# Editing an antibody against an Lrp/AsnC protein

The target is an Lrp/AsnC ligand binding domain-containing protein from Phyllobacteriaceae: MKPVFVQLRCQPGKTYEVADALYKREIASELYSTSGDYDLLLKVYIEDGVDVGKFINDNVANIPGIVRSLTTLTFRAF

The starting antibody Fv, numbered sequentially along each chain: VH: EVQLVQSGAEVKKPGASVKVSCKASGFIITANYIHWVRQRPGQGLEWIGWIRVYVGYPMFDPKFQGKARITVDASISTAYLELSRLRSDDTAVYYCSRRMAAYWGQGTLVTVSS VL: AVVMTQTPLSLPVTLGQPASISCKSSQSDVDSNGNNLFNWFQQRPGQSPKRLIYLVTIRDSGVPDRFSGSGSGTDFTLKISRVEAEDLGVYYCWQLFGDLGTFGQGTKLEIK

Every structure and binding outcome here comes from computation rather than experiment.

## Mutant 1

Heavy-chain Arg98 forms a salt bridge with target Glu47. Light-chain Tyr54 hydrogen-bonds to target Asn59, Leu55 rests on target Arg25, and Asp99 grazes target Lys24. Is predicted binding better after heavy-chain R98L and light-chain Y54S, L55I and D99L, or not?

It is far worse, so the starting design remains the baseline. Ile55 and Leu99 preserve the old contacts, but Leu98 and Ser54 engage nothing, making them the likelier culprits.

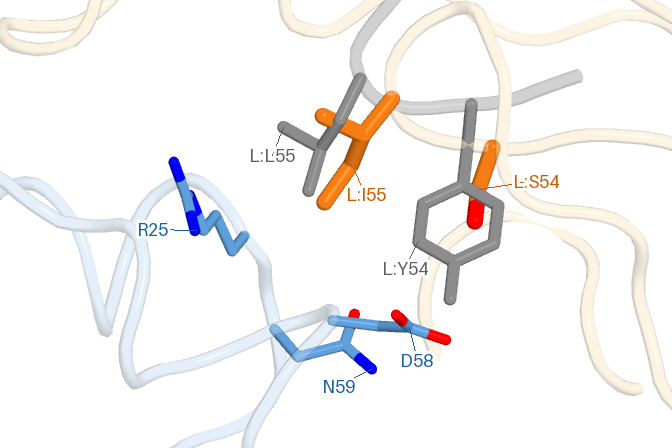
Light-chain L55I and Y54S near target Arg25, Asp58 and Asn59, with old side chains gray, new ones orange and target residues blue. Only one of the repeated predictions is pictured each time, with dashes for its possible hydrogen bonds; a bond that most other predictions lack is treated as absent in the text.

## Mutant 2

Heavy-chain Tyr54 lies against target Ser29, while light-chain Gly34 has no stable partner. Do heavy-chain Y54R and light-chain G34Y leave predicted affinity intact?

No, it actually increases, and both edits join the baseline. Arg54 meets target Glu30 and hydrogen-bonds to target Tyr32, while Tyr34 makes no lasting contact. Arginine's long, polar side chain may suit this spot, though neither edit is tested alone.

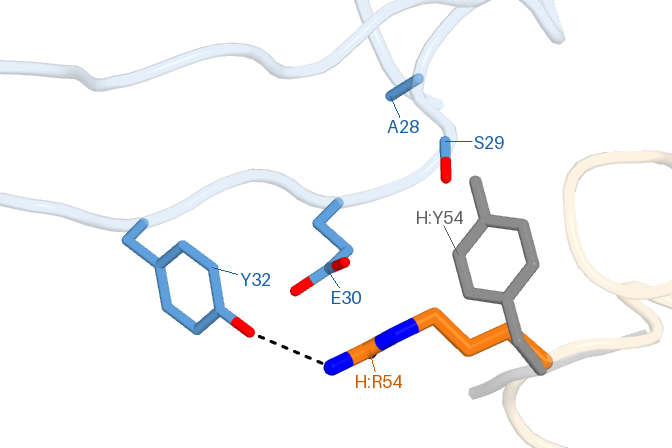
Heavy-chain Y54R near target Ser29, Glu30 and Tyr32.

## Mutant 3

Heavy-chain Ala31 touches target Ser29 and Tyr45; heavy-chain Tyr33 touches target Tyr23 and Glu26 and hydrogen-bonds to the Ala28 backbone. Would a mutant with heavy-chain A31V and Y33Q and light-chain Y34K and L55R be expected to bind less well than the baseline?

Yes, far less well. The antibody shifts, and although Lys34 reaches target Pro64, Val31 makes only glancing contact and Gln33 keeps only target Glu26. Arg55 bonds to the target's Asp58 backbone but sits beside its Arg25, where the positive charges probably repel.

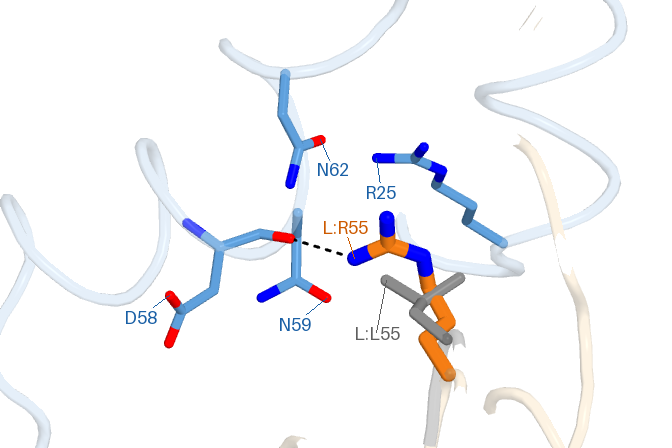
Light-chain L55R near target Arg25, Asp58 and Asn59.

## Mutant 4

In the baseline, light-chain Tyr54 only brushes target Asp58 and Asn59, and light-chain Gly98 brushes target Lys24. Is predicted binding better after light-chain Y34I, Y54S and G98R, or not?

It's worse. Ile34 finds target Pro64, but Ser54 and Arg98 hold nothing. The antibody repositions and heavy-chain Ile28 and Ala31 leave target Tyr45, which may outweigh the new packing.

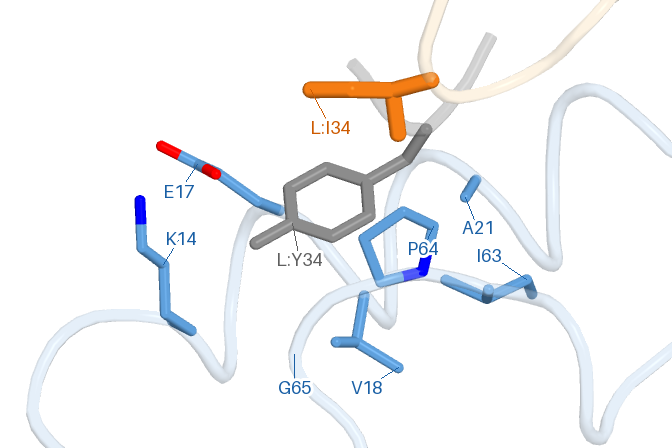
Light-chain Y34I near target Glu17, Ala21 and Pro64.

## Mutant 5

Recall that heavy-chain Tyr33 spans target Tyr23, Glu26 and Ala28. Do heavy-chain Y33L and light-chain Y34H and Y54F leave modelled affinity intact?

No, it drops. Leu33 retains only target Glu26, while His34 and Phe54 skim the surface. The complex rearranges, and heavy-chain His35 loses its packing against target Glu26. Leucine may fill this space less well than a broad ring.

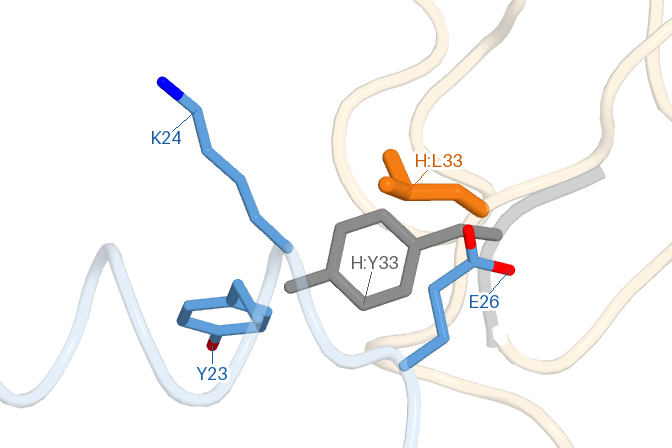
Heavy-chain Y33L near target Tyr23 and Glu26, with the old binder overlaid on the new pose.

## Mutant 6

Light-chain Leu55 leans on target Arg25, and light-chain Asp99 now hydrogen-bonds to target Tyr23. Would light-chain Y34W, L55Q and D99V give weaker predicted binding than the baseline?

Yes, weaker. Yet Trp34 covers target Glu17, Ala21 and Pro64, and Gln55 hydrogen-bonds to target Arg25, Asn62 and the Asp58 backbone. Val99 loses its partner, and heavy-chain Met100 leaves target Arg25. Perhaps the new bonds, which compete with water, cannot repay the lost packing.

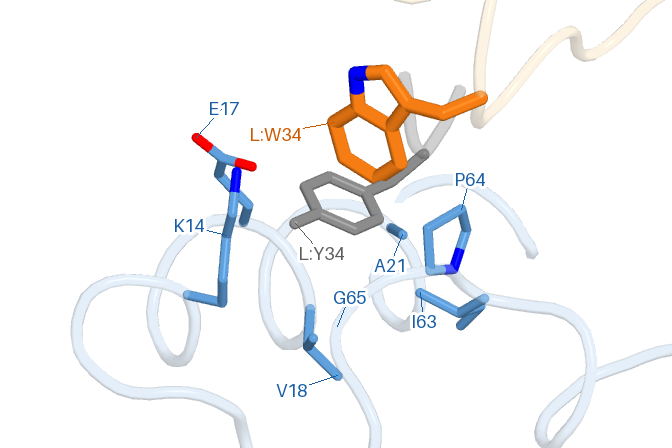
Light-chain Y34W near target Glu17, Ala21 and Pro64.

## Mutant 7

Heavy-chain Tyr33 and Trp50 both press against target Tyr23 and Glu26. Is computed binding better after heavy-chain Y33F and W50Y and light-chain Y54D, or not?

It's much worse. Phe33 keeps the packing without the hydrogen bond, Asp54 grazes target Asn59, and Tyr50 disengages. Heavy-chain Met100 also loses target Arg25 and Glu26, suggesting that tryptophan's larger ring helps support this cluster.

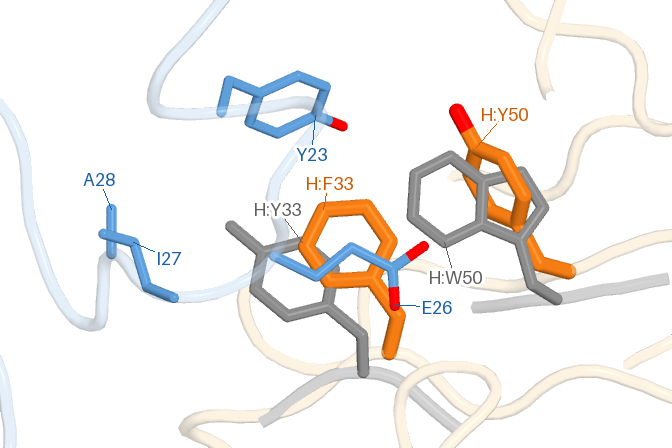
Heavy-chain Y33F and W50Y near target Tyr23 and Glu26.

## Mutant 8

Light-chain Leu55 and Ile58 offer nonpolar surfaces to target Arg25 and Asp58, respectively. Do light-chain Y34K, Y54F, L55N and I58L leave predicted affinity intact?

No, it falls sharply. Phe54, Leu58 and Asn55 all contact target Asp58, but Asn55 abandons target Arg25. Lys34 pairs with target Glu17 while approaching positive target Lys14. That repulsion and the lost leucine packing may both contribute.

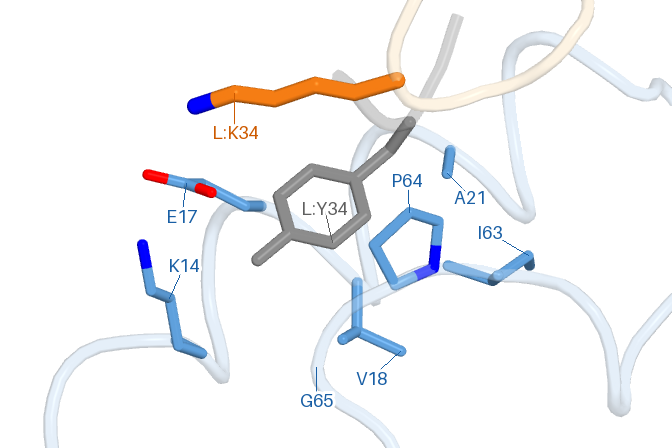
Light-chain Y34K near target Lys14 and Glu17.

## Mutant 9

Light-chain Leu96 rests against target Lys24, Asn33 grazes target Pro64, and Val30 has no partner. Would heavy-chain Y33F with light-chain V30P, N33D and L96K be expected to bind less well than the baseline?

No, it is predicted to bind better, and all four edits are kept. Lys96 forms a salt bridge with target Glu26 and hydrogen-bonds to the target's Lys24 backbone, while light-chain Asp31 pairs with that lysine's charge. Phe33 touches only target Glu26; Pro30 and Asp33 make no stable contact. Charge matching plausibly drives the gain, though no edit is isolated.

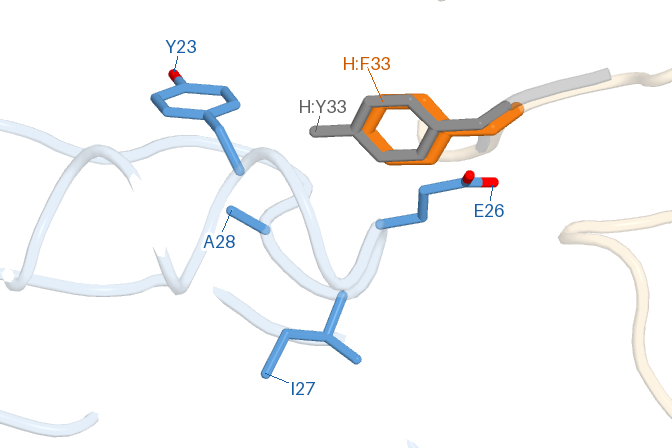
Heavy-chain Y33F near target Tyr23, Glu26 and Ala28.

## Mutant 10

Light-chain Tyr34 now lies on target Ala21 and Pro64, Leu37 on target Lys24 and Arg25, and Ile58 on target Asp58. Is predicted binding better after light-chain Y34F, L37E and I58S, or not?

It's far worse. Phe34 preserves the ring's contacts, but Ser58 loses its partner and Glu37 brings negative charge near target Glu26. Repulsion and reduced packing seem the likely causes.

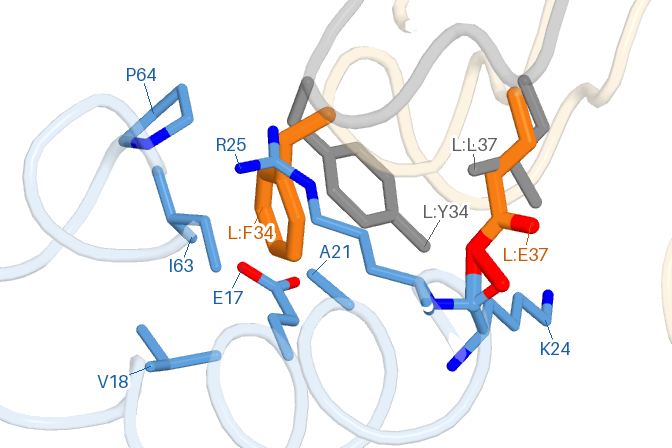
Light-chain Y34F and L37E near target Ala21, Lys24, Arg25 and Pro64.

## Mutant 11

Heavy-chain Phe33 touches target Glu26, and heavy-chain Arg54 now bonds to the target's Ser29 backbone. Do heavy-chain F33Y and R54P and light-chain L37H and G98F leave modelled affinity intact?

No, it drops steeply. Tyr33 regains its bond to target Ala28, and His37 trades packing on target Arg25 for a bond to the Lys24 backbone. Pro54 and Phe98 engage nothing. Proline cannot donate arginine's hydrogen bond and may distort the loop.

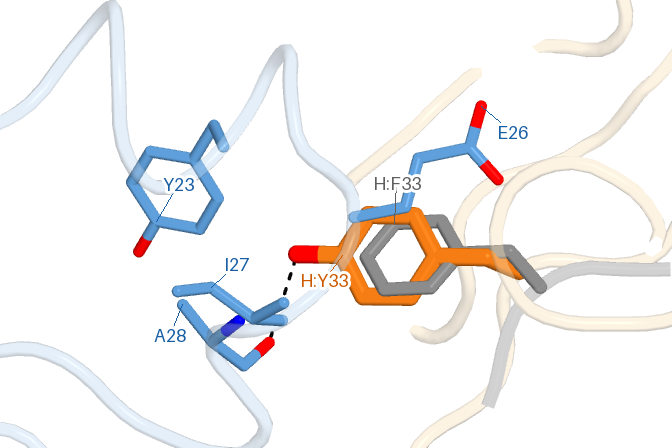
Heavy-chain F33Y near target Glu26 and Ala28.

## Mutant 12

Heavy-chain His35 hydrogen-bonds to target Glu26, and Arg98 pairs with target Glu47. Would heavy-chain F33H, H35Y and R98N weaken predicted binding relative to the baseline?

Yes, they would. His33 and Tyr35 maintain the contacts with target Glu26, but Asn98 loses the salt bridge. Heavy-chain Trp50 also leaves Glu26, perhaps because the bulkier Tyr35 disturbs its neighbours.

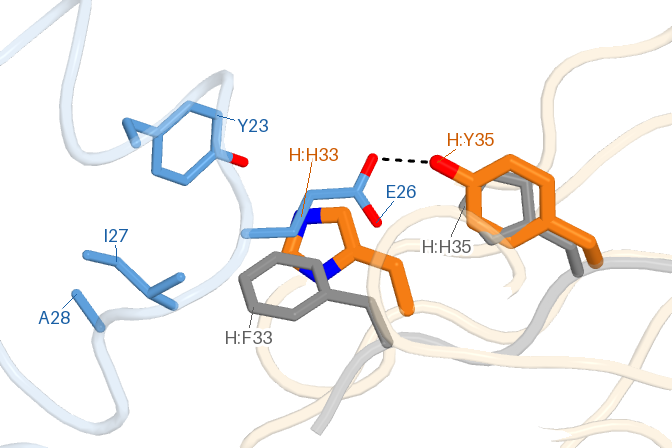
Heavy-chain F33H and H35Y near target Tyr23 and Glu26.

## Mutant 13

Heavy-chain Ala31 touches target Tyr45, while light-chain Asn35 hydrogen-bonds to target Arg25 and the Ala21 backbone. Is computed binding better after heavy-chain A31G and light-chain N35K, L37I and L55S, or not?

It's much worse. Gly31 leaves target Tyr45, Ile37 keeps only target Arg25, and Ser55 detaches. Lys35 merely brushes that arginine. Thinner packing around target Lys24 and Arg25 probably contributes.

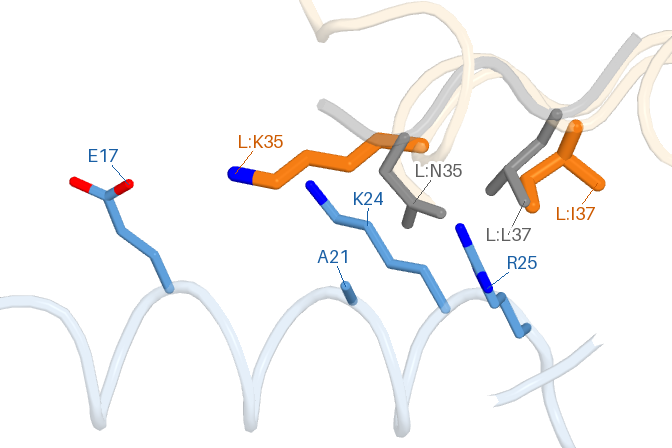
Light-chain N35K and L37I near target Ala21, Lys24 and Arg25.

## Mutant 14

Heavy-chain Ile28 rests on target Tyr45; light-chain Asn35 has those same hydrogen bonds, and light-chain Phe97 has no partner. Do heavy-chain I28V and light-chain N35G and F97I leave predicted affinity intact?

No, it actually rises, and all three enter the baseline. The new residues hardly contact the target, and heavy-chain Arg98 loses its salt bridge, so the benefit appears indirect. Light-chain Tyr34 now spreads across target Glu17, Ala21, Ile63 and Pro64, its backbone bonding to target Arg25. A flexible glycine next door may let it settle.

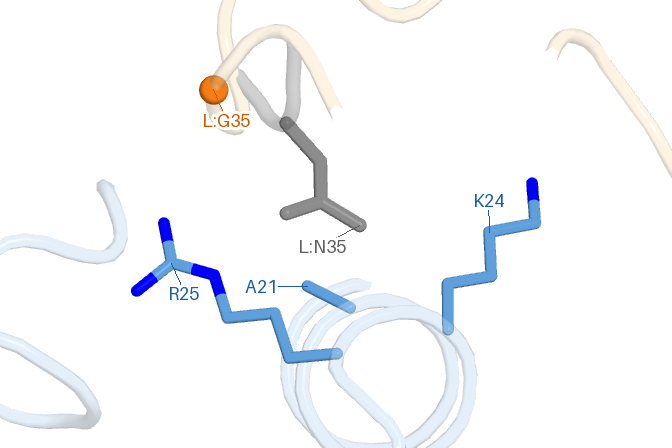
Light-chain N35G near target Ala21, Lys24 and Arg25.

## Mutant 15

Heavy-chain Phe33 now touches target Tyr23 and Glu26, Arg99 bonds to the target's Tyr45 backbone, and Tyr103 skims target Met1 and Glu47. Would heavy-chain F33L, R99L and Y103P with light-chain Y34W be expected to bind less well than the baseline?

Yes, far less well. Trp34 reproduces tyrosine's contacts, so suspicion falls on the heavy chain: Leu33 loses target Tyr23, Leu99 and Pro103 disengage, and Met100 loses its backbone bond to target Glu26.

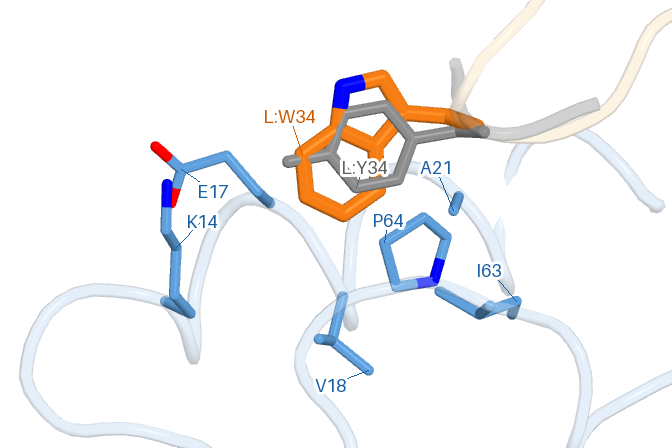
Light-chain Y34W near target Glu17, Ala21, Ile63 and Pro64.

## Mutant 16

Light-chain Asp33 and Gly35 lightly touch target Pro64 and Arg25, respectively. Is predicted binding better after light-chain D33L and G35Y, or not?

It's far worse. Leu33 gains packing against target Glu17 and Pro64, but Tyr35 finds no partner and light-chain Asp31 loses its salt bridge to target Lys24. Other salt bridges form, so the contacts explain little; the loop may need glycine's flexibility.

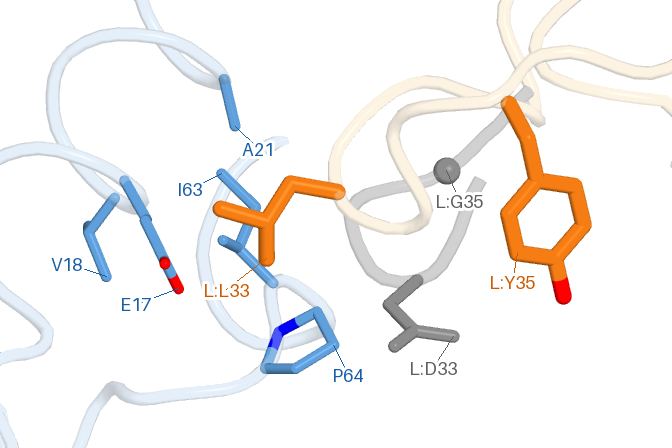
Light-chain D33L and G35Y near target Glu17, Ala21 and Pro64, with the old binder overlaid on the new pose.

## Mutant 17

Consider again heavy-chain Phe33, against target Tyr23 and Glu26, and heavy-chain Arg99, bonded to target Tyr45. Do heavy-chain F33V and R99T leave modelled affinity intact?

No, it drops. Both replacements touch target Glu26, but the links to target Tyr23 and Tyr45 disappear. These short, branched side chains probably lack the reach.

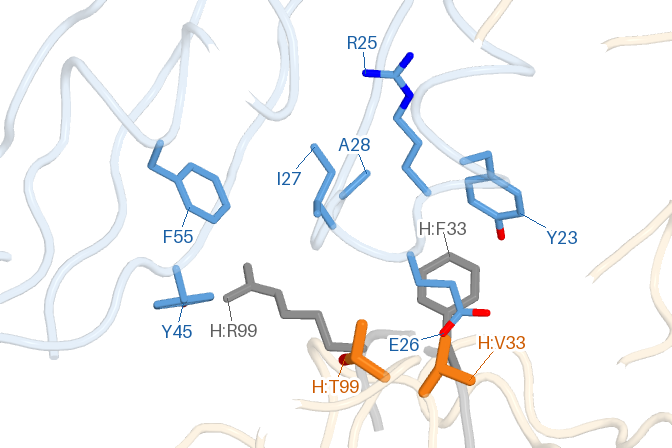
Heavy-chain F33V and R99T near target Tyr23, Glu26 and Tyr45.

## Mutant 18

Light-chain Tyr34 covers the patch around target Pro64, Tyr54 hydrogen-bonds to target Asn59, and Lys96 holds target Lys24 and Glu26. Would light-chain Y34H, Y54P and K96T give weaker predicted binding than the baseline?

Yes, weaker. The smaller His34 loses target Ile63 and Pro64, while Pro54 and Thr96 lose their partners altogether. Reduced ring coverage and missing polar bonds may share the blame.

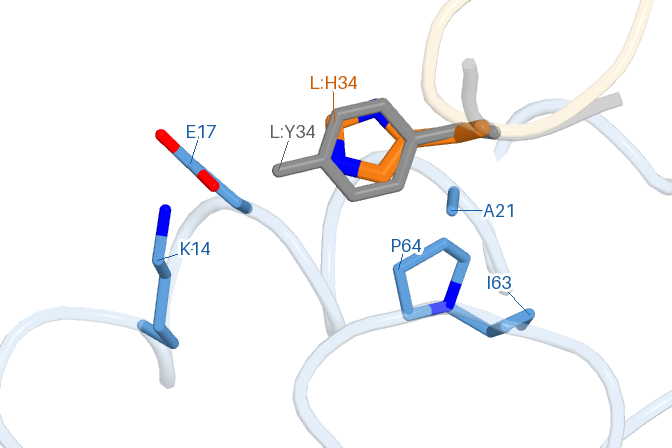
Light-chain Y34H near target Glu17, Ala21, Ile63 and Pro64.

## What this target wants

The best design is mutant 14, predicted to bind far better than the start, with a confidently modelled interface. It carries heavy-chain I28V, Y33F and Y54R and light-chain V30P, N33D, G34Y, N35G, L96K and F97I.

Its sequence: VH: EVQLVQSGAEVKKPGASVKVSCKASGFVITANFIHWVRQRPGQGLEWIGWIRVRVGYPMFDPKFQGKARITVDASISTAYLELSRLRSDDTAVYYCSRRMAAYWGQGTLVTVSS VL: AVVMTQTPLSLPVTLGQPASISCKSSQSDPDSDYGNLFNWFQQRPGQSPKRLIYLVTIRDSGVPDRFSGSGSGTDFTLKISRVEAEDLGVYYCWQKIGDLGTFGQGTKLEIK

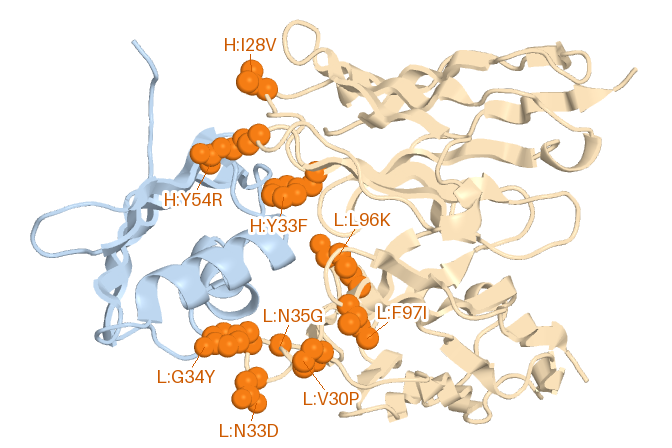
The final complex, with the target pale blue, the binder pale orange and side chains that differ from the start as orange spheres.

The predictions favor surrounding target Glu26 with rings at heavy-chain Phe33 and Trp50, hydrogen bonds from heavy-chain His35 and the Met100 backbone, and a positive charge at light-chain Lys96. Long, polar arginines are preferred at heavy-chain positions 54 and 99.

On the light chain, they favor Leu37 and Leu55 against target Arg25, acidic Asp31 opposite target Lys24, and Tyr54 and Ile58 against target Asn59 and Asp58. A large ring at light-chain position 34, followed by glycine, suits the patch around target Ala21 and Pro64.

Because edits always come in groups, individual preferences remain inferences. Still, the predictions argue against non-aromatic residues at heavy-chain position 33, bulk at light-chain position 35, like charges beside target Arg25 or Glu26, and trading established nonpolar packing for extra hydrogen bonds.